The surface this antibody Fv covered ran from a largely hydrophobic patch between helices, across an exposed strand edge, to a stretch near the C-terminus. It belonged to a DUF2203 domain-containing protein from unclassified Acidobacteriota. Every structure and outcome here was computed, and nothing was measured in a lab.

Target sequence: MGSTQGFARLFTVEEANALIPGLRPVVEELLGTFREIRAEIEEAAGQAKLPLGSPELGKHLEERAVAPRLFDKVKRLIERIHSNGCLVNGPEAGLIDFPCLFNNEIVFLCWKYGEPGIGYWHRIPDGFAGRQPLLDLSSPEEGARVH

Starting design: VH: EVQLVESGGGLVQPGGSLRLSCAASGFTPFKPNMNWVRQAPGKGLEWVGEIKNEFANYTTHYAESVKGRFTISRDDSKNSLYLQMNSLKTEDTAVYYCARNDSKFGDEDGAPPSLNPWGQGTTVTVSS VL: DIVMTQTPLSLSVTPGQPASISCKSSQSLLLSDGKTYLNWVLQKPGQSPQRLIYEASNRASGVPDRFSGSGSGTDFTLKISRVEAEDVGVYYCMQNYKLYTFGQGTKLEIK

Folding the sequences together gives this model.
Amino acid sequence: MGSTQGFARLFTVEEANALIPGLRPVVEELLGTFREIRAEIEEAAGQAKLPLGSPELGKHLEERAVAPRLFDKVKRLIERIHSNGCLVNGPEAGLIDFPCLFNNEIVFLCWKYGEPGIGYWHRIPDGFAGRQPLLDLSSPEEGARVH
Amino acid sequence: EVQLVESGGGLVQPGGSLRLSCAASGFTPFKPNMNWVRQAPGKGLEWVGEIKNEFANYTTHYAESVKGRFTISRDDSKNSLYLQMNSLKTEDTAVYYCARNDSKFGDEDGAPPSLNPWGQGTTVTVSS
Amino acid sequence: DIVMTQTPLSLSVTPGQPASISCKSSQSLLLSDGKTYLNWVLQKPGQSPQRLIYEASNRASGVPDRFSGSGSGTDFTLKISRVEAEDVGVYYCMQNYKLYTFGQGTKLEIK
Repeated sequence: MGSTQGFARLFTVEEANALIPGLRPVVEELLGTFREIRAEIEEAAGQAKLPLGSPELGKHLEERAVAPRLFDKVKRLIERIHSNGCLVNGPEAGLIDFPCLFNNEIVFLCWKYGEPGIGYWHRIPDGFAGRQPLLDLSSPEEGARVH
Repeated sequence: EVQLVESGGGLVQPGGSLRLSCAASGFTPFKPNMNWVRQAPGKGLEWVGEIKNEFANYTTHYAESVKGRFTISRDDSKNSLYLQMNSLKTEDTAVYYCARNDSKFGDEDGAPPSLNPWGQGTTVTVSS
Repeated sequence: DIVMTQTPLSLSVTPGQPASISCKSSQSLLLSDGKTYLNWVLQKPGQSPQRLIYEASNRASGVPDRFSGSGSGTDFTLKISRVEAEDVGVYYCMQNYKLYTFGQGTKLEIK
């Protein structure tokens, strides 16, 4: 039992960056699927004259067949992302975290869909709000130097 | 909307253990992040800890006052949240609430992560 | 931890009169997304807590417009323009910038 604290994998900045080109289209499809889900919920609510979030709307959505397929699609896309060893910390905002060992502490390398690569990190309790720029981003040979 | 019901409270001696449950009902397309909050008799609210949903691999965070003694877990197939409390102290005496964090599809205001809704609470008394 | 400090801790108000509750945080609650992660929660007697205000100034669904939140950075205020009997309870500010912490609570009574 290593000191991964239950994470499947620990990344260097270089390893995480290598995954970004493959993750980008998966995250794009995930965001698009959330837009489809929102549209389906709004259409169903309008047709049924029900408030968004009401339990009766949930029953109505299950009867439409489309909503369950979209929910399953989200789960499959999340599983593809997880299979790389990273986490989806804000799926509707496209936030992906990569566990990383730094100074004997596990931190998250942080990527938001639309960013060109890994430019930030944060301690696990700090979240996206507390993310810090990586030092020495101009030296790709060395990866991140975090003090 | 989503309704939360806590159970498992009771009287326990210092040093004892107790396991609380929170059952969620109602519709959510995805299971939300969940929290425990407590309130000692005549006192204010104190956050106890959180467990993230499957998207964040069920990672947990705890208030310093309970770290190492309390464990939060969940079973999404049963829509259930748990709080395992070990090495209980008299200062752990409180009403324990579960609260949902972050589901745009289930939050009637579409609000970002806030504690809503709350359960009705279950009482834990730690006394010799 | 982010410390939340409320004043006053107790408030007695004649019906129809205004009330004001202050909350200070030990650090800014303004995030880089432009949002302020400050909430107000009411616990009526014998009830579980309920959300009143989120993002410093947004009223939750069903909250009367006599309630208003304001402030930014570290200083926040909840105002009730005309207190009614149903407003009795304990009011908490709560930050959700980094995990969660609550103020001590302000007990509102009708006199």

Binder residues are marked HC (heavy chain) or LC (light chain), and unmarked residues are the target's. Numbering is sequential along each chain and follows no antibody scheme. Each trial was compared with the parent sequence, the best design up to that point.

The first trial changed N to R at HC position 57, in CDR-H2, where the asparagine had rested against L87. Computed binding went up sharply. The arginine kept L87 and also reached H82, although HC F105 lost touch with I41. Its longer side chain probably helped by spanning the strand and the neighbouring helix. The mutation was carried forward.

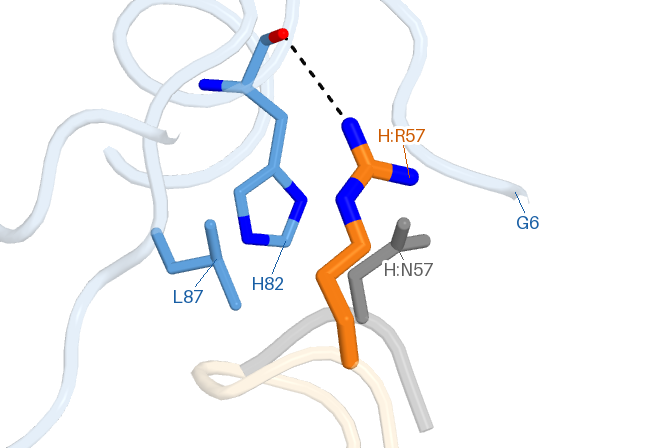
N to R at HC position 57 beside G6, H82 and L87, with the old side chain gray, the new one orange and target residues blue. Only one of the repeated predictions is pictured each time, with dashes for its possible hydrogen bonds; the text goes by what most predictions agree on, which may be fewer bonds.

Trial 2 changed F to N at HC position 27, in CDR-H1. The phenylalanine had lain against G53, G58 and L61, with a backbone hydrogen bond to G53. The result was a large predicted loss, and the parent sequence stayed. The variant could not be placed reliably, but a small polar amide was plausibly a poor substitute for a ring covering nonpolar surface.

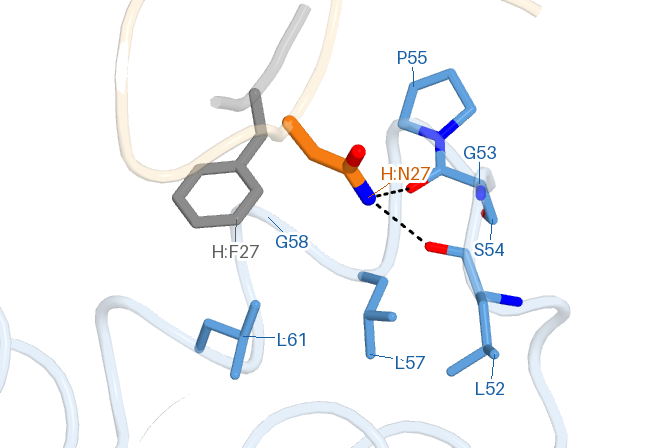
F to N at HC position 27, near G53, G58 and L61.

Trial 3 made the mutation F to V at HC position 55. This CDR-H2 ring had nestled among V74, I78, V88 and P91, while its backbone hydrogen-bonded to H82 and V88. Computed binding went down steeply, and no trustworthy pose emerged. Valine is also hydrophobic, so the site seemed to need the ring's size and shape as well.

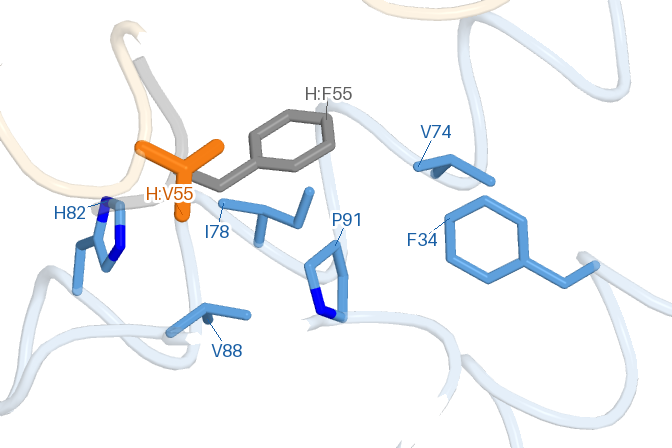
F to V at HC position 55, among V74, I78, V88 and P91.

Trial 4 paired A to S at HC position 56 with R to G at HC position 57. The alanine had shared a backbone hydrogen bond with V88, and the arginine had touched H82 and L87. A large predicted loss followed. Serine still bonded to the V88 backbone, but glycine made no lasting contact. Lost packing or a floppier loop could have been responsible, though neither mutation was tested alone.

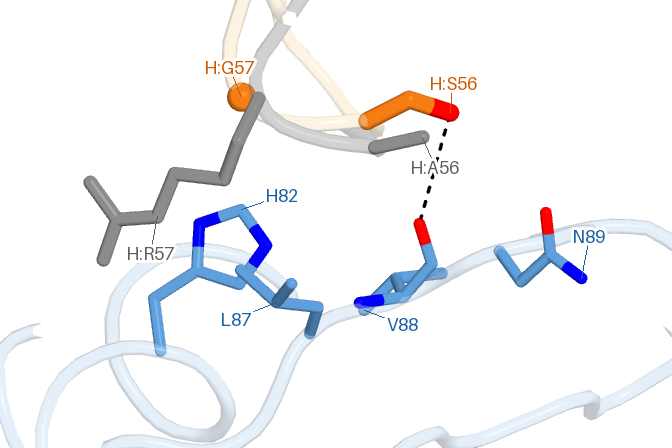
A to S at HC position 56 and R to G at HC position 57, with H82, L87, V88 and N89.

Trial 5 combined N to A at HC position 101, in CDR-H3, with T to S at LC position 36, in CDR-L1. Neither old residue had touched the target consistently. Computed binding went up, and both mutations joined the parent sequence. The new residues made no steady contact either, but the backbones of HC G106 and HC E108 gained hydrogen bonds to E92 and K112 respectively, while HC F105 left F34. CDR-H3 may have settled differently, through either mutation or both.

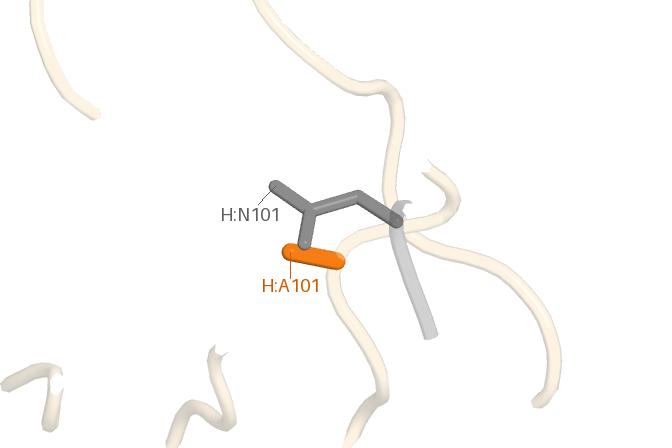
N to A at HC position 101, with no target residue near enough to draw.

In trial 6, F to N at HC position 27 came with F to L at HC position 30. The first ring had touched I41, G53, L57, G58 and L61, and the second F34, I37, F71 and V74. The predicted loss was large, and the pose was left uncertain. Asparagine at HC position 27 had already been costly alone, so the leucine's effect remained unknown.

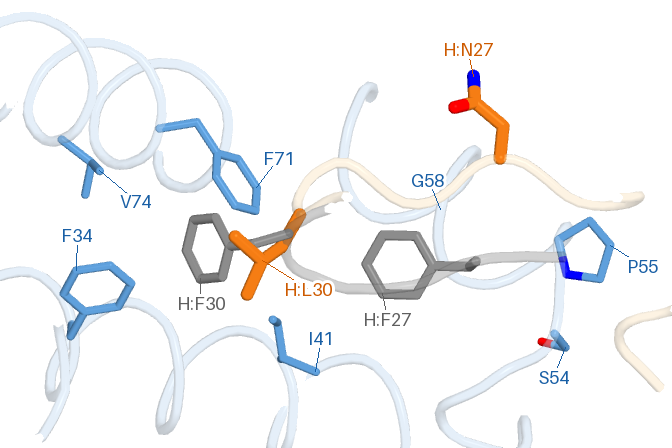
F to N at HC position 27 and F to L at HC position 30, laid onto the earlier design's pose near F34, I41, G58, F71 and V74.

Trial 7 changed L to G at LC position 99, in CDR-L3, where the leucine had leaned on P125. This brought a predicted gain and was kept. Glycine formed a backbone-to-backbone hydrogen bond with P125, and LC K98 picked up G130. Removing the side chain probably let the two main chains draw closer.

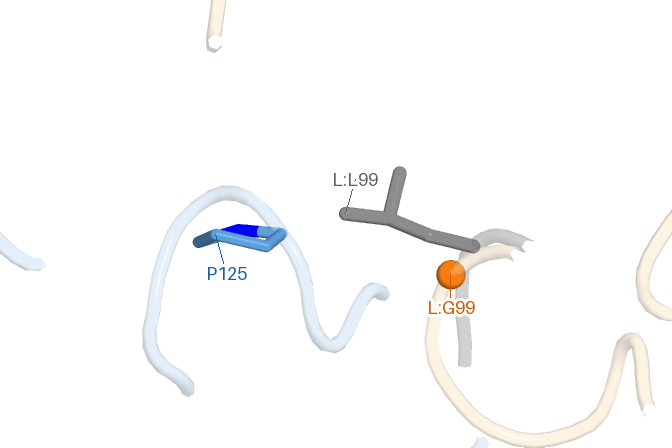
L to G at LC position 99, beside P125.

Trial 8 changed L to Y at LC position 31, a CDR-L1 residue that had touched A129. Computed binding held about level, so leucine stayed. Tyrosine reached F128 as well as A129, and HC R57 gained a hydrogen bond to the H82 backbone. The added contacts did not explain the flat result.

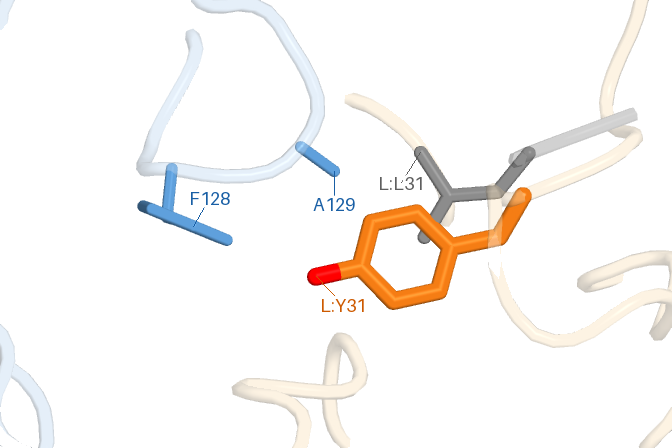
L to Y at LC position 31, beside F128 and A129.

Trial 9 joined R to F at HC position 57 with F to H at HC position 105. The arginine had lain on H82 and L87, and the CDR-H3 phenylalanine on R38 and I41. Computed binding went far down. HC F57 kept the arginine's partners, but HC H105 had no stable contact, and among other shifts HC A56 lost its bond to V88. The more polar histidine may have suited the helix poorly, or the new ring may have disturbed CDR-H2.

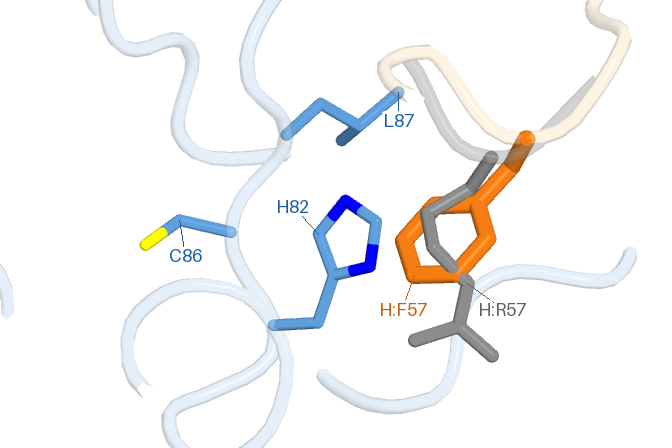
R to F at HC position 57, with H82, C86 and L87.

Trial 10 changed N to D at LC position 96 and K to R at LC position 98. The asparagine had no regular partner, while the lysine had touched D126 and G130. Together they gave a large predicted loss. Arginine formed a salt bridge with D126 but left G130, and HC F55 slipped off F34 and V74. A new negative charge in a loop facing D126 might have been unfavorable, but the two effects could not be separated.

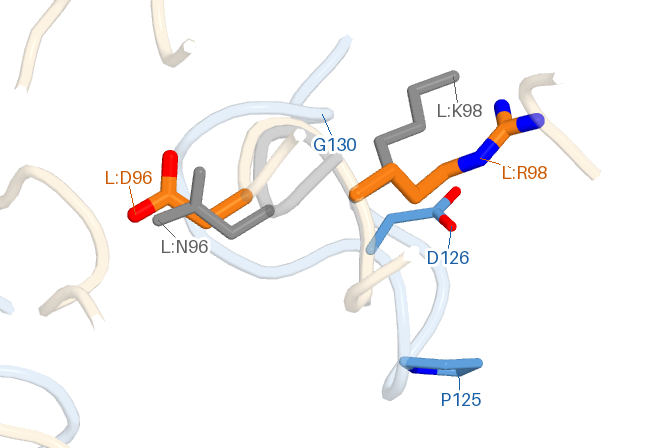
K to R at LC position 98 and N to D at LC position 96, near P125, D126 and G130.

Trial 11 changed only K to H at LC position 98, again replacing the lysine on D126 and G130. Computed binding went down. Histidine touched and hydrogen-bonded to D126 but, like arginine, missed G130. Lysine's slim, flexible chain seemed better able to meet both.

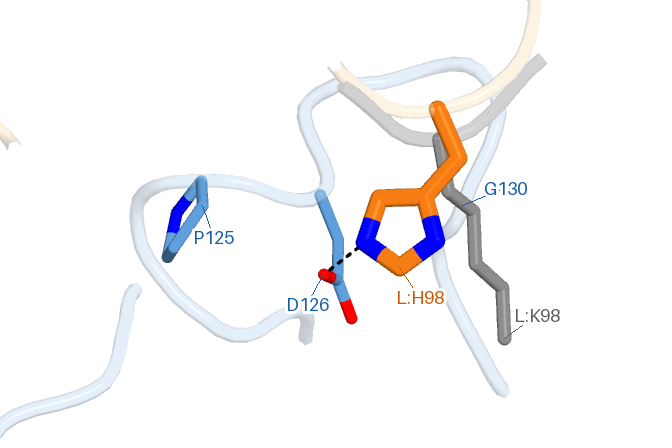
K to H at LC position 98, near P125, D126 and G130.

Trial 12 combined G to K at HC position 106 with G to L at LC position 99. The glycine backbones had hydrogen-bonded to E92 and P125 respectively. A large predicted loss resulted. Both bonds vanished, with lysine lying against R38 and leucine back on P125. The leucine reversed trial 7 and likely explained part of the drop, while lysine beside a positive arginine may have added to it.

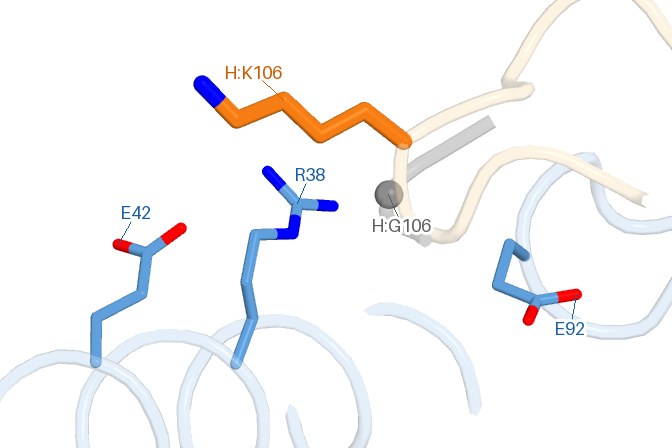
G to K at HC position 106, with R38, E42 and E92.

Trial 13 changed Y to L at LC position 97, where tyrosine had touched A129 and hydrogen-bonded to its backbone. Predicted binding was essentially unchanged, and the parent sequence stood. Leucine kept the contact without the bond, which suggested that this bond contributed little.

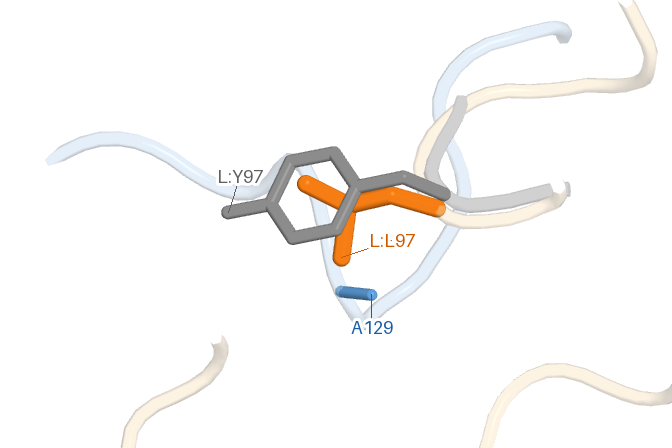
Y to L at LC position 97, beside A129.

Trial 14 changed A to L at HC position 56, whose backbone had paired with that of V88. Computed binding went down by a wide margin. Leucine pressed on L87, V88 and N89, but the backbone bond was gone, as were the LC Y97 bond to A129 and the LC K98 contact with G130. Its bulk probably held the loop off the strand edge.

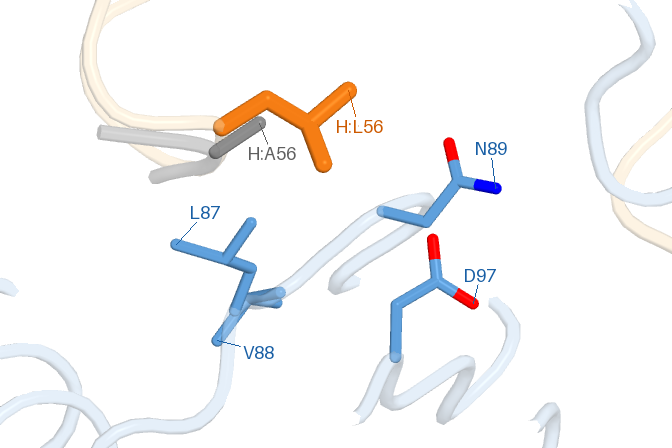
A to L at HC position 56, with L87, V88, N89 and D97.

Trial 15 changed G to H at HC position 26, in CDR-H1, where glycine had only grazed G53 and P55. The outcome was a predicted loss. Histidine bonded to the G53 backbone and covered G53, S54 and P55, but HC F27 lost L61, HC E108 its bond to K112, and HC P112 its contact with A129. Making room for the ring may have shifted the wider interface.

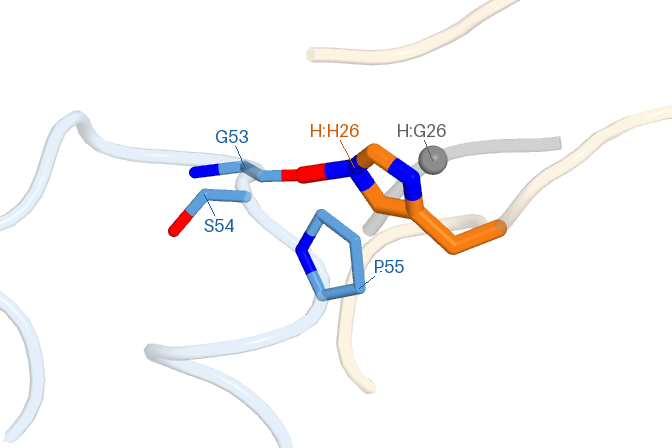
G to H at HC position 26, beside G53, S54 and P55.

The best design was the one from trial 7, carrying HC R57, HC A101, LC S36 and LC G99. It showed a large predicted gain over the start, with a confidently modelled interface.

Final design: VH: EVQLVESGGGLVQPGGSLRLSCAASGFTPFKPNMNWVRQAPGKGLEWVGEIKNEFARYTTHYAESVKGRFTISRDDSKNSLYLQMNSLKTEDTAVYYCARADSKFGDEDGAPPSLNPWGQGTTVTVSS VL: DIVMTQTPLSLSVTPGQPASISCKSSQSLLLSDGKSYLNWVLQKPGQSPQRLIYEASNRASGVPDRFSGSGSGTDFTLKISRVEAEDVGVYYCMQNYKGYTFGQGTKLEIK

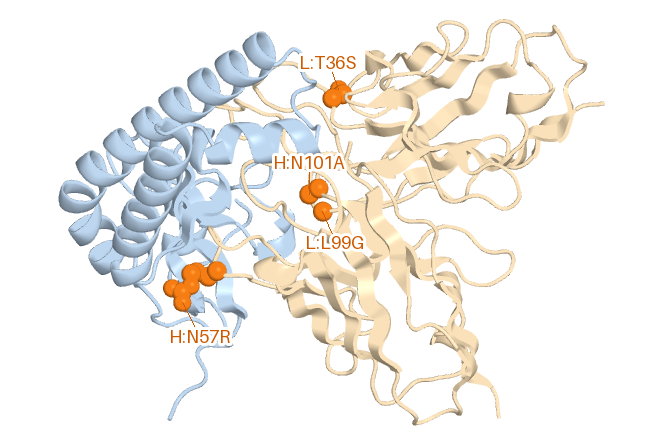
The whole final complex, with the target pale blue, the binder pale orange and side chains that differ from the start as orange spheres.

Overall, the predictions favored aromatic rings on the target's nonpolar surface, most clearly HC F27 against G58 and L61, and HC F55 among V74, I78, V88 and P91. HC F30 and HC F105 also covered helices, but were changed only alongside other mutations. Long, flexible side chains were preferred at HC R57, across H82 and L87, and at LC K98, across D126 and G130. Small residues did best where backbones paired, HC A56 with V88 and LC G99 with P125, and HC A101 with LC S36 helped as a pair. LC positions 31 and 97 each tolerated an exchange between leucine and tyrosine. The changes to avoid for computed binding were shrinking the anchoring rings and adding bulk at HC positions 26 and 56 or LC position 99, even when the larger residue made new contacts.